# Computed effects of nanobody edits at the interface with a putative Se/S carrier protein-like domain

Target, the putative Se/S carrier protein-like domain-containing protein from Eubacteriales: MEYYYAGVEIRSHAFILERRLKDEGIKCEITYMPRELMTDLCNLGVRFQHENLRKAIDIIRHLGLPGCKLYKEVVTPDRLYYYDIHV

Starting binder, a nanobody (VHH), with both chains numbered sequentially as shown: QVQLVESGGGLVQAGGSLRLSCAASGRTSSLRTMGWFRQAPGKEREFVAAISWISGRTYYADSVKGRFTISRDNAKNTVYLQMNSLKPEDTAVYYCAAANPIIVGATRPEDYDYWGQGTQVTVSS

Predicted structure:
């Protein structure tokens, strides 16, 4: 199962994004960003599953939240890594 | 493509210090993990240190913890290895490596997509 993290620079923007995604039927949760994705500006974001990726990207683009970054989480039996997703 | 060029190697006496640099050029905007490996004659290439580009989180081999520091300069697309309290056992060719993804626990050579040509570090007694 593949997960995505959308990190935000302003705490309230995580709640805005979560609400908007849920209003569109996307299962998601507010979460602390994985440590390798945390920055000085923000450690909070929204996590959601792959089957919602295309719809979630559209929502993120329309919201235009400043500093919002999207990452794909890739899990293998012996490795965890993240790729940037252009939004 | 990405090219990595190491510099700063040389001869130093035991207990001394040396700073290695690795300059990345080409399509560098997607690089997210950089690290250092080393290889002594007749030995396998071993992990030294790595840094995650987003968070700045660092990883070190046990043999260098407390003596070596990896750091980065995003503006120059450059990563550094500050090597203090050098020992003869640190003698090796040091290689810079880089990868596109952010890799959690990036200690294996097969995790990295790009490699430099290496710079020799020799620590005399």
């Amino acid at each position: 199962m593949e997960y995505y993290y959308a990190g935000v620079e302003i705490r309230s923007h995580a709640f805005i994004l979560e609400r908007r995604l849920k209003d569109e039927g996307i299962k998601c949760e507010i979460t602390y960003m994985p440590r390798e994705l945390m920055t000085d500006l923000c450690n909070l974001g929204v996590r959601f599953q792959h089957e919602n990726l295309r719809k979630a990207i559209d929502i993120i683009r329309h919201l235009g939240l400043p500093g919002c970054k999207l990452y794909k989480e890739v899990v293998t039996p012996d490795r965890l890594y993240y790729y940037d997703i252009h939004v | 493509q990405v090219q990595l060029v190491e510099s700063g190697g040389g001869l130093v006496q035991a207990g001394g210090s040396l700073r290695l640099s690795c300059a990345a050029s080409g399509r560098t905007s997607s690089l997210r993990t950089m690290g250092w490996f080393r290889q002594a004659p007749g030995k396998e290439r071993e992990f030294v240190a790595a840094i995650s580009w987003i968070s700045g989180r660092t990883y070190y081999a046990d043999s260098v913890k407390g003596r070596f520091t990896i750091s980065r300069d995003n503006a120059k697309n450059t990563v550094y290895l500050q090597m203090n309290s050098l020992k003869p056992e640190d003698t090796a060719v040091y290689y810079c490596a880089a990868a596109n993804p952010i890799i959690v626990g990036a200690t294996r050579p097969e995790d990295y997509d790009y490699w430099g040509q290496g710079t020799q570090v020799t620590v005399s007694s």

All structures and binding outcomes described here were computed by a model; none was measured.

## Step 1: p.Ser52Gln

Ser52 lies in the binder's CDR2, where it made only marginal contact with target Glu36. The edit replaced it with a longer, still uncharged polar residue. p.Ser52Gln was expected to leave the complex with the target essentially unchanged, and the starting design was kept. Gln52 touched Glu36 as lightly as Ser52 had, while binder Ile102 lost its packing on target Leu37 and Tyr71. The extra length probably brought little because it secured no firm new contact.

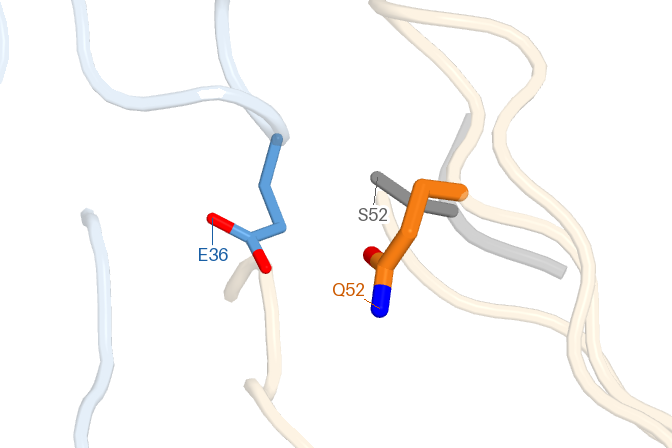
Close-up of p.Ser52Gln near target Glu36, with the old side chain in gray, the new one in orange and the target in blue. Dashes in these pictures mark polar contacts in a single prediction; some don't hold up in repeat predictions, and the text doesn't count them.

## Step 2: p.Ser55Tyr

Ser55, also in CDR2, packed against target Glu36. The edit introduced a large aromatic side chain. Looking at p.Ser55Tyr, the predicted binding verdict was unfavorable, and the edit was dropped. Tyr55 packed on target Thr39 and Tyr71 and hydrogen-bonded to Tyr71. Elsewhere, however, binder Ile54 and Ile102 lost their packing on Leu37, and binder Tyr59 lost its hydrogen bond to Glu36. The bulk of tyrosine likely displaced more than its new contacts returned.

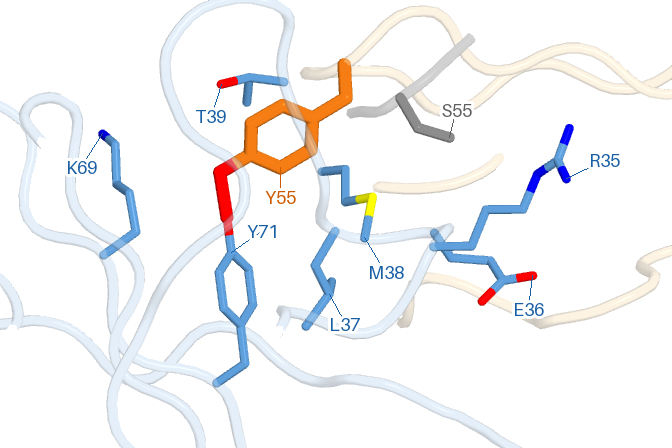
Close-up of p.Ser55Tyr, with target residues including Glu36, Leu37, Thr39 and Tyr71.

## Step 3: p.Pro101Gly/p.Arg108Asn

Both positions belong to CDR3. Pro101 packed on target Tyr81 and Tyr83; Arg108 formed a salt bridge with target Asp78 and packed on Arg79, despite the like charge there. The edits removed the proline ring and the positive charge together. When p.Pro101Gly/p.Arg108Asn was applied, contact with the target was predicted to weaken greatly, and neither edit was kept. The model gave no dependable placement for the variant, so its contacts could not be read. Loss of the ring, the charge or both may have contributed; the pair does not separate them.

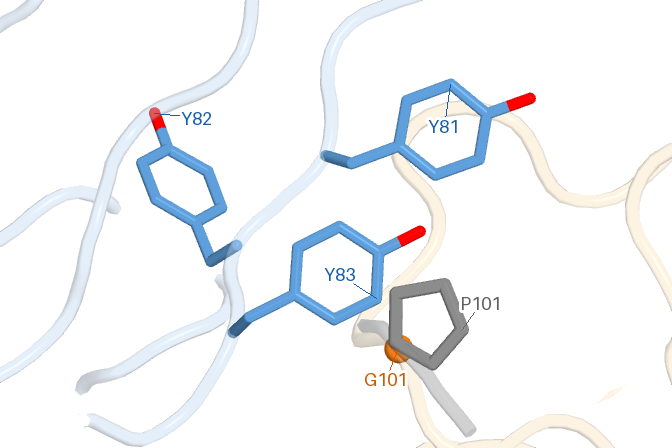
Close-up of p.Pro101Gly, with target residues Tyr81, Tyr82 and Tyr83.

## Step 4: p.Asp111Glu

Asp111, late in CDR3, packed on target Arg79 and formed a salt bridge with it. The edit lengthened the side chain and kept its negative charge. Under the p.Asp111Glu variant, interaction with the target was predicted to be almost unaffected, so the starting design still stood. Glu111 retained both contacts with Arg79 and added packing and a hydrogen bond to target Tyr81. Binder Ile103 gained packing on Arg79, while Ile102 lost its packing on Tyr71. Preservation of the charge probably explains why so little changed.

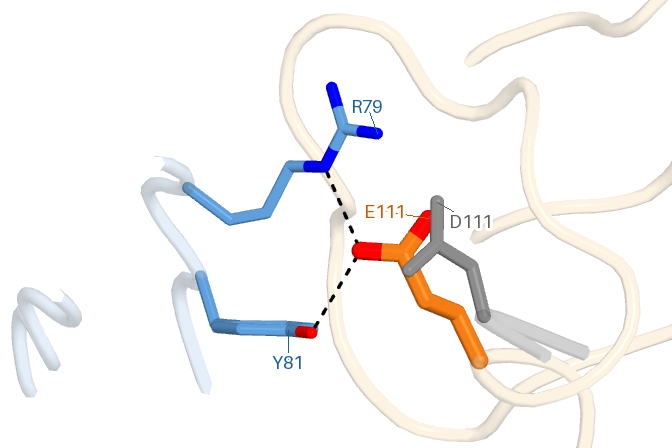
Close-up of p.Asp111Glu, with target residues Arg79 and Tyr81.

## Step 5: p.Thr107Asp

Thr107, in CDR3, had only slight contact with target Arg79. The edit exchanged a neutral side chain for a negatively charged one. Given p.Thr107Asp, the variant was expected to surpass the running best in binding the target, and it became the best design so far. Asp107 formed a salt bridge with Arg79. Nearby, binder Ile103 gained packing on Arg79, Arg108 gained a hydrogen bond to Tyr81, and Asp111 shifted its packing from Arg79 to Tyr81. The likely reason is the pairing of opposite charges at Arg79.

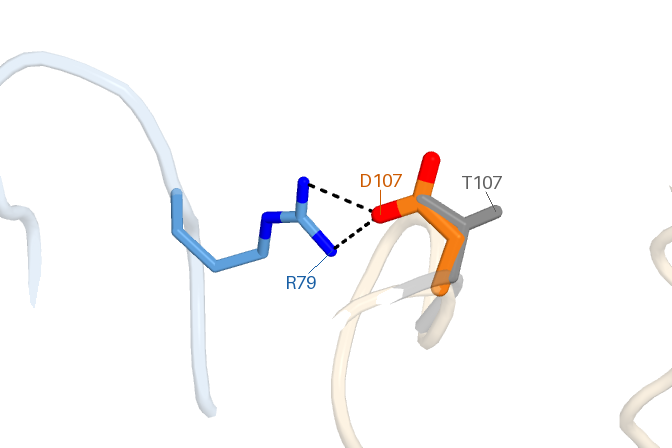
Close-up of p.Thr107Asp, with target residue Arg79.

## Step 6: p.Ser52Asn

This step returned to CDR2 position 52, now with Asp107 in place. Ser52 still made only marginal contact with target Glu36, and the edit installed a compact amide side chain. p.Ser52Asn was expected to strengthen the complex with the target, and it was carried forward alongside Asp107. The Asn52 side chain hydrogen-bonded to the backbone of Glu36, although binder Ile102 lost its packing on Leu37. The new polar contact probably accounts for the gain.

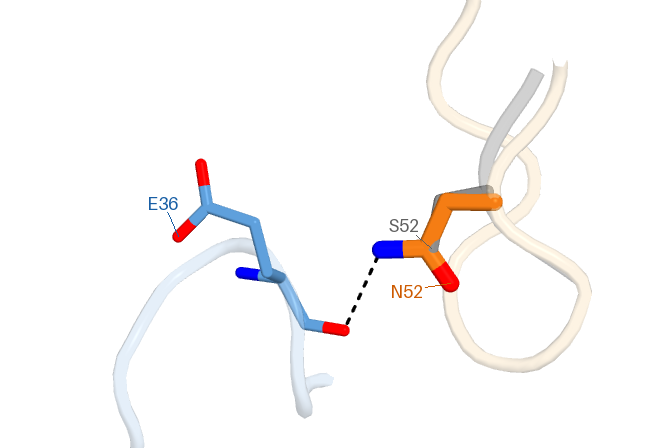
Close-up of p.Ser52Asn, with target residue Glu36.

## Step 7: p.Gly105Leu/p.Asp111Glu

In CDR3, Gly105 lightly touched target Arg79, while Asp111 now packed on and hydrogen-bonded to target Tyr81. The edits placed a bulky hydrophobic side chain at 105 and a longer acid at 111. Looking at p.Gly105Leu/p.Asp111Glu, the predicted binding verdict was strongly unfavorable, and the best design so far was retained. No reliable arrangement emerged from which to read contacts. Because p.Asp111Glu alone had been nearly neutral in the starting design, the bulk of Leu105 is a plausible cause, but it was not tested alone.

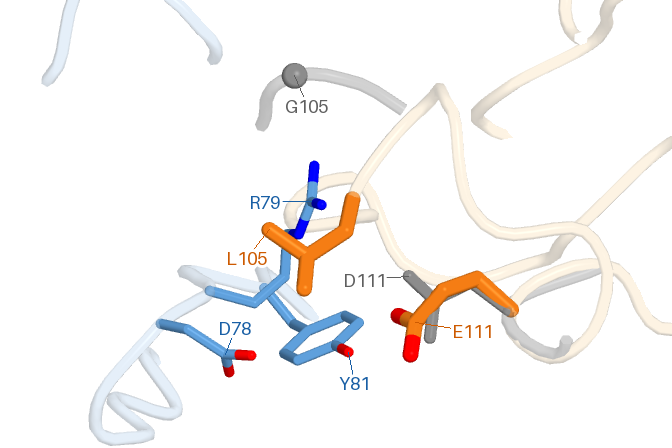
Close-up of p.Gly105Leu/p.Asp111Glu laid onto the earlier design's pose, with target residues Asp78, Arg79 and Tyr81.

## Step 8: p.Ser55Asp

Ser55 in CDR2 still packed on target Glu36. This edit made only a small change in size but added a negative charge. When p.Ser55Asp was applied, contact with the target was predicted to weaken, and serine was kept. Asp55 packed on Glu36 just as serine had, with no other contact change. Repulsion between the two acids is the likely penalty.

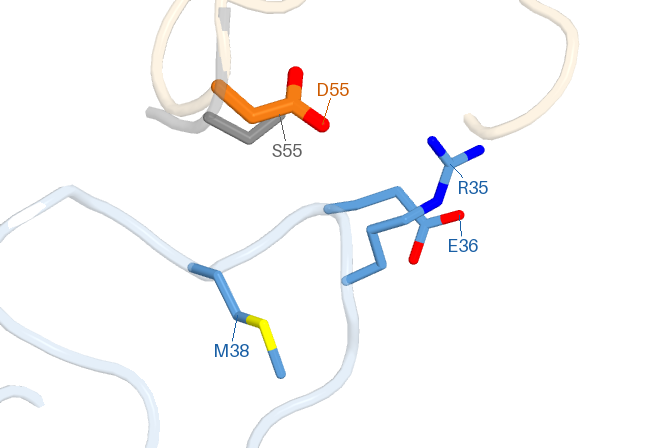
Close-up of p.Ser55Asp, with target residues Arg35, Glu36 and Met38.

## Step 9: p.Ile54Leu

Ile54, in CDR2, packed on target Leu37. The edit swapped one hydrophobic side chain for another of similar size. Under the p.Ile54Leu variant, interaction with the target was predicted to be about the same, so the best design so far kept isoleucine. Leu54 packed on Leu37 and also reached target Thr39 and Tyr71. The similar size and greasiness of the two residues probably explain the small effect, even with the wider contact.

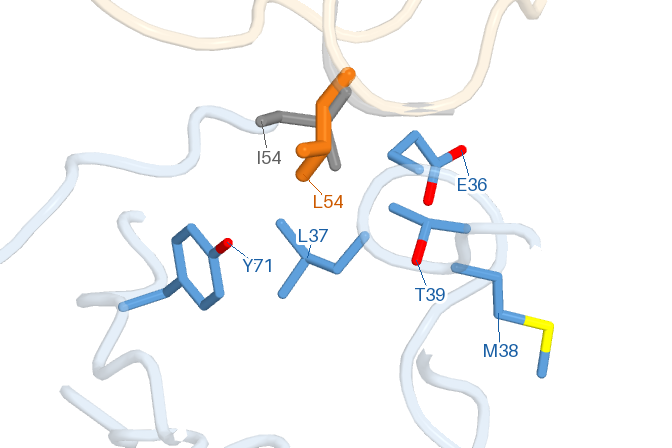
Close-up of p.Ile54Leu, with target residues including Leu37, Thr39 and Tyr71.

## Step 10: p.Ile54Ser

The same CDR2 residue, packed on target Leu37, was next replaced by a small polar one. Given p.Ile54Ser, the variant was expected to fall short of the running best in binding the target, and it was set aside. Ser54 held no lasting contact with the target. Serine likely offers too little hydrophobic surface to replace isoleucine against Leu37.

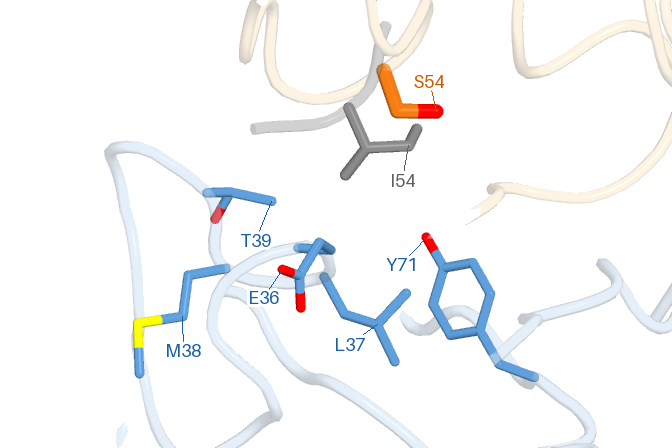
Close-up of p.Ile54Ser, with target residues including Leu37, Thr39 and Tyr71.

## Step 11: p.Asn52Arg

Asn52, carried in the best design so far, used its side chain to hydrogen-bond to the backbone of target Glu36. The edit put a long, positively charged residue in this CDR2 position. p.Asn52Arg was expected to weaken the complex with the target by a large margin, and asparagine stayed. Arg52 made only fleeting contact with Glu36. Binder Ile54 lost its packing on Leu37, Ser55 its packing on Glu36, and Arg57 its salt bridge with Glu36. Arginine's size probably disturbed the neighboring contacts, and its charge found no partner.

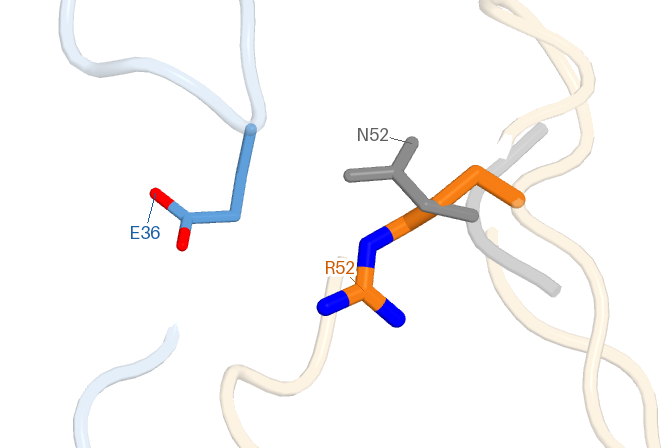
Close-up of p.Asn52Arg, with target residue Glu36.

## Step 12: p.Ile102Leu/p.Ala106Trp

Ile102, in CDR3, packed on target Glu36 and Tyr82 and shared a backbone-to-backbone hydrogen bond with Tyr82. Ala106, in the same loop, only grazed target Arg79. The edits made a modest hydrophobic swap and a large aromatic addition. Looking at p.Ile102Leu/p.Ala106Trp, the predicted binding verdict was again strongly unfavorable, and neither edit was kept. Leu102 preserved every listed contact of Ile102, whereas Trp106 found no stable one. Binder Ser55 and Arg57 lost contacts with Glu36, and Ile103 lost packing on Arg79. Trp106's bulk may be responsible, but the pair leaves this unproven.

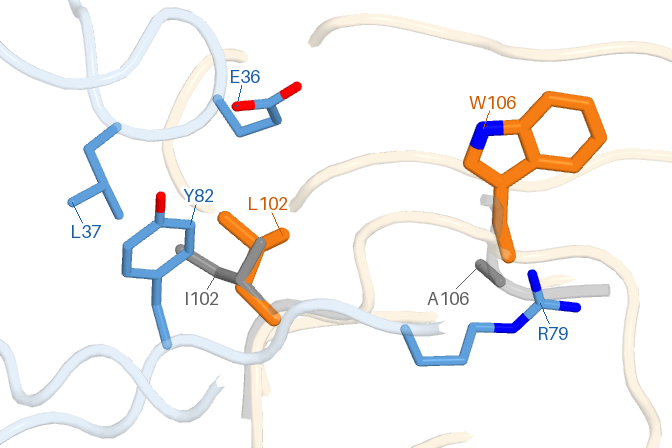
Close-up of p.Ile102Leu/p.Ala106Trp, with target residues Glu36, Leu37, Arg79 and Tyr82.

## Step 13: p.Ser55Lys

Ser55 in CDR2, packed on target Glu36, was this time replaced by a long, positively charged residue. When p.Ser55Lys was applied, contact with the target was predicted to weaken, and the best design so far was unchanged. Lys55 packed on target Met38 and formed a salt bridge with Asp40, and binder Ile54 gained packing on Tyr71. However, Asn52 lost its hydrogen bond to the Glu36 backbone. The longer side chain probably cost more in neighboring contacts than its charge pairing supplied.

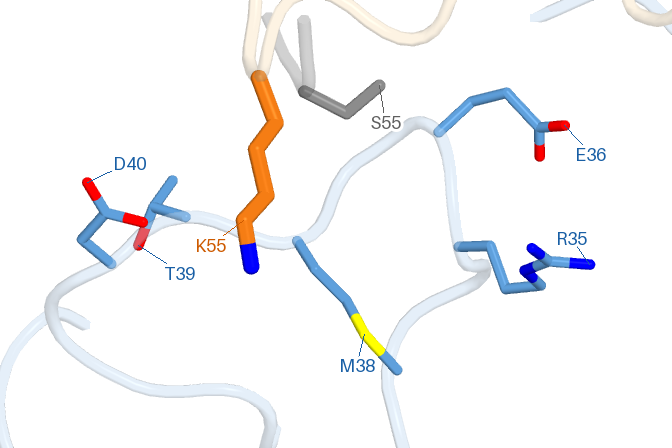
Close-up of p.Ser55Lys, with target residues including Glu36, Met38 and Asp40.

## Step 14: p.Ile102Trp

Ile102 in CDR3, which packed on target Glu36 and Tyr82, was exchanged for a much larger aromatic residue. Under the p.Ile102Trp variant, interaction with the target was predicted to be heavily disfavoured, and isoleucine remained. Trp102 kept its packing on Tyr82 and the backbone hydrogen bond there, but packed on Leu37 instead of Glu36. Binder Ile54 lost its contact with Leu37, and Ser55 lost its contact with Glu36. The indole was probably too large to fit without displacing these CDR2 neighbors.

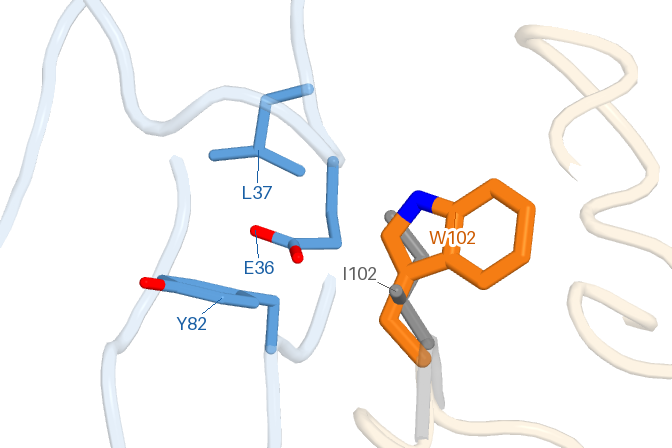
Close-up of p.Ile102Trp, with target residues Glu36, Leu37 and Tyr82.

## Step 15: p.Asp107Trp

Asp107, the CDR3 residue carried since step 5, formed a salt bridge with target Arg79. The edit replaced its charge with a bulky aromatic group. Given p.Asp107Trp, the variant was expected to fall short of the running best in binding the target, and aspartate was retained. Trp107 made only faint contact with Arg79, and binder Arg57 lost its salt bridge with Glu36. Loss of the negative charge opposite Arg79 is the likely reason.

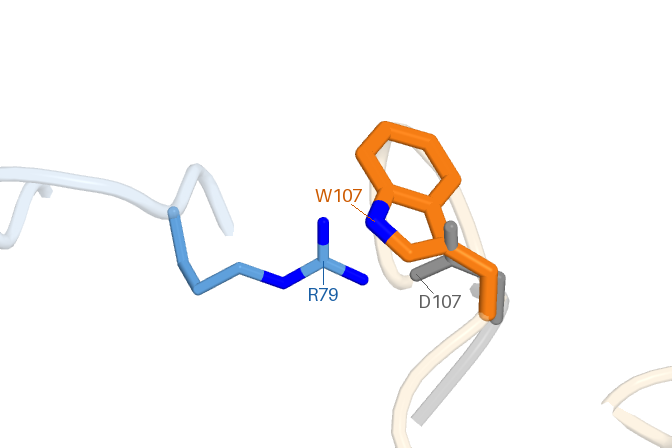
Close-up of p.Asp107Trp, with target residue Arg79.

## Step 16: p.Trp53Leu/p.Ile54Leu

In CDR2, Trp53 had no lasting contact with the target, while Ile54 packed on target Leu37. The edits placed leucine at both positions. p.Trp53Leu/p.Ile54Leu was expected to strengthen the complex with the target, and both edits were carried forward. Leu53 still lacked a stable target contact; Leu54 packed on Leu37, Thr39 and Tyr71, as it had in step 9. Since p.Ile54Leu alone was nearly neutral, the contacts do not explain the gain. p.Trp53Leu may have contributed, but it was not tested alone.

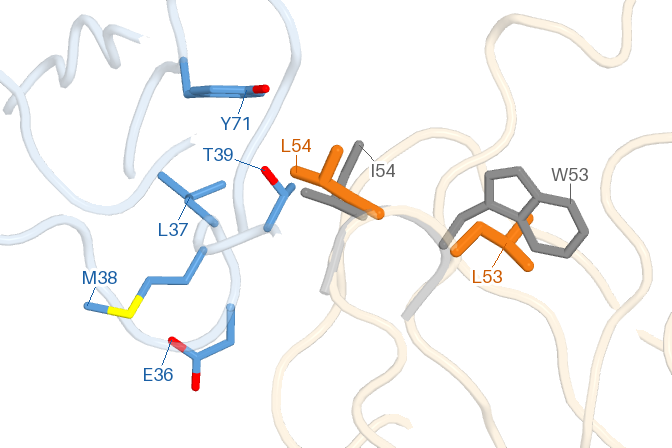
Close-up of p.Trp53Leu/p.Ile54Leu, with target residues including Leu37, Thr39 and Tyr71.

## Final design

The overall best was the step 16 design, which combined p.Ser52Asn, p.Trp53Leu, p.Ile54Leu and p.Thr107Asp. It was predicted to bind far better than the starting design, through a confidently modelled interface.

Final binder sequence: QVQLVESGGGLVQAGGSLRLSCAASGRTSSLRTMGWFRQAPGKEREFVAAINLLSGRTYYADSVKGRFTISRDNAKNTVYLQMNSLKPEDTAVYYCAAANPIIVGADRPEDYDYWGQGTQVTVSS

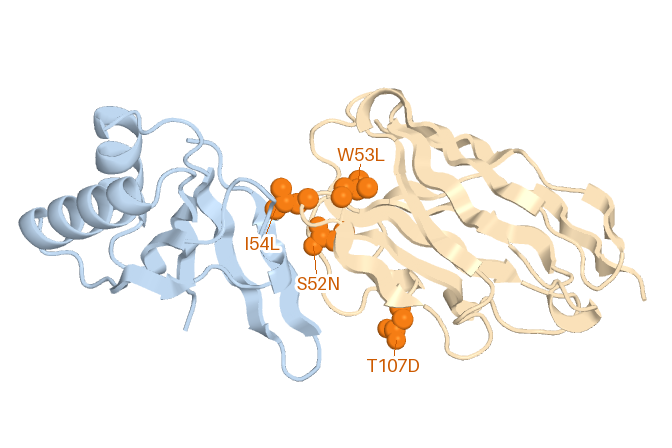
The whole final complex, with the target in pale blue, the binder in pale orange and the side chains that differ from the start shown as orange spheres.

## What this target favors in a binder

The predictions favor a CDR2 that fits closely around target Glu36 and Leu37. Position 52 favored asparagine, whose side chain reached the Glu36 backbone; glutamine brought no gain over serine, and arginine was much worse than asparagine. Position 54 needed a hydrophobic side chain: isoleucine and leucine were nearly equivalent alone, while serine was worse. Position 55 favored small, uncharged serine over tyrosine, aspartate and lysine. New contacts there did not ensure a better prediction. The benefit of leucine at 53 remains tied to its pairing with Leu54.

In CDR3, position 107 favored a negative charge facing target Arg79, with aspartate ahead of both threonine and tryptophan. Position 102 favored isoleucine over tryptophan; leucine was tested only beside Trp106, so its own effect is unknown. At position 111, glutamate was nearly equivalent to aspartate in the starting design.

Several lessons remain provisional. Pro101, against target Tyr81 and Tyr83, and Arg108, paired with target Asp78, are sensible to retain, but they were changed only together. Large side chains at 105 and 106 are best avoided for now, although each was tested only alongside another edit. Arg32 and Arg57, which paired with target Asp84 and Glu36, were never varied; keeping their positive charges is a reasonable inference, not a tested result.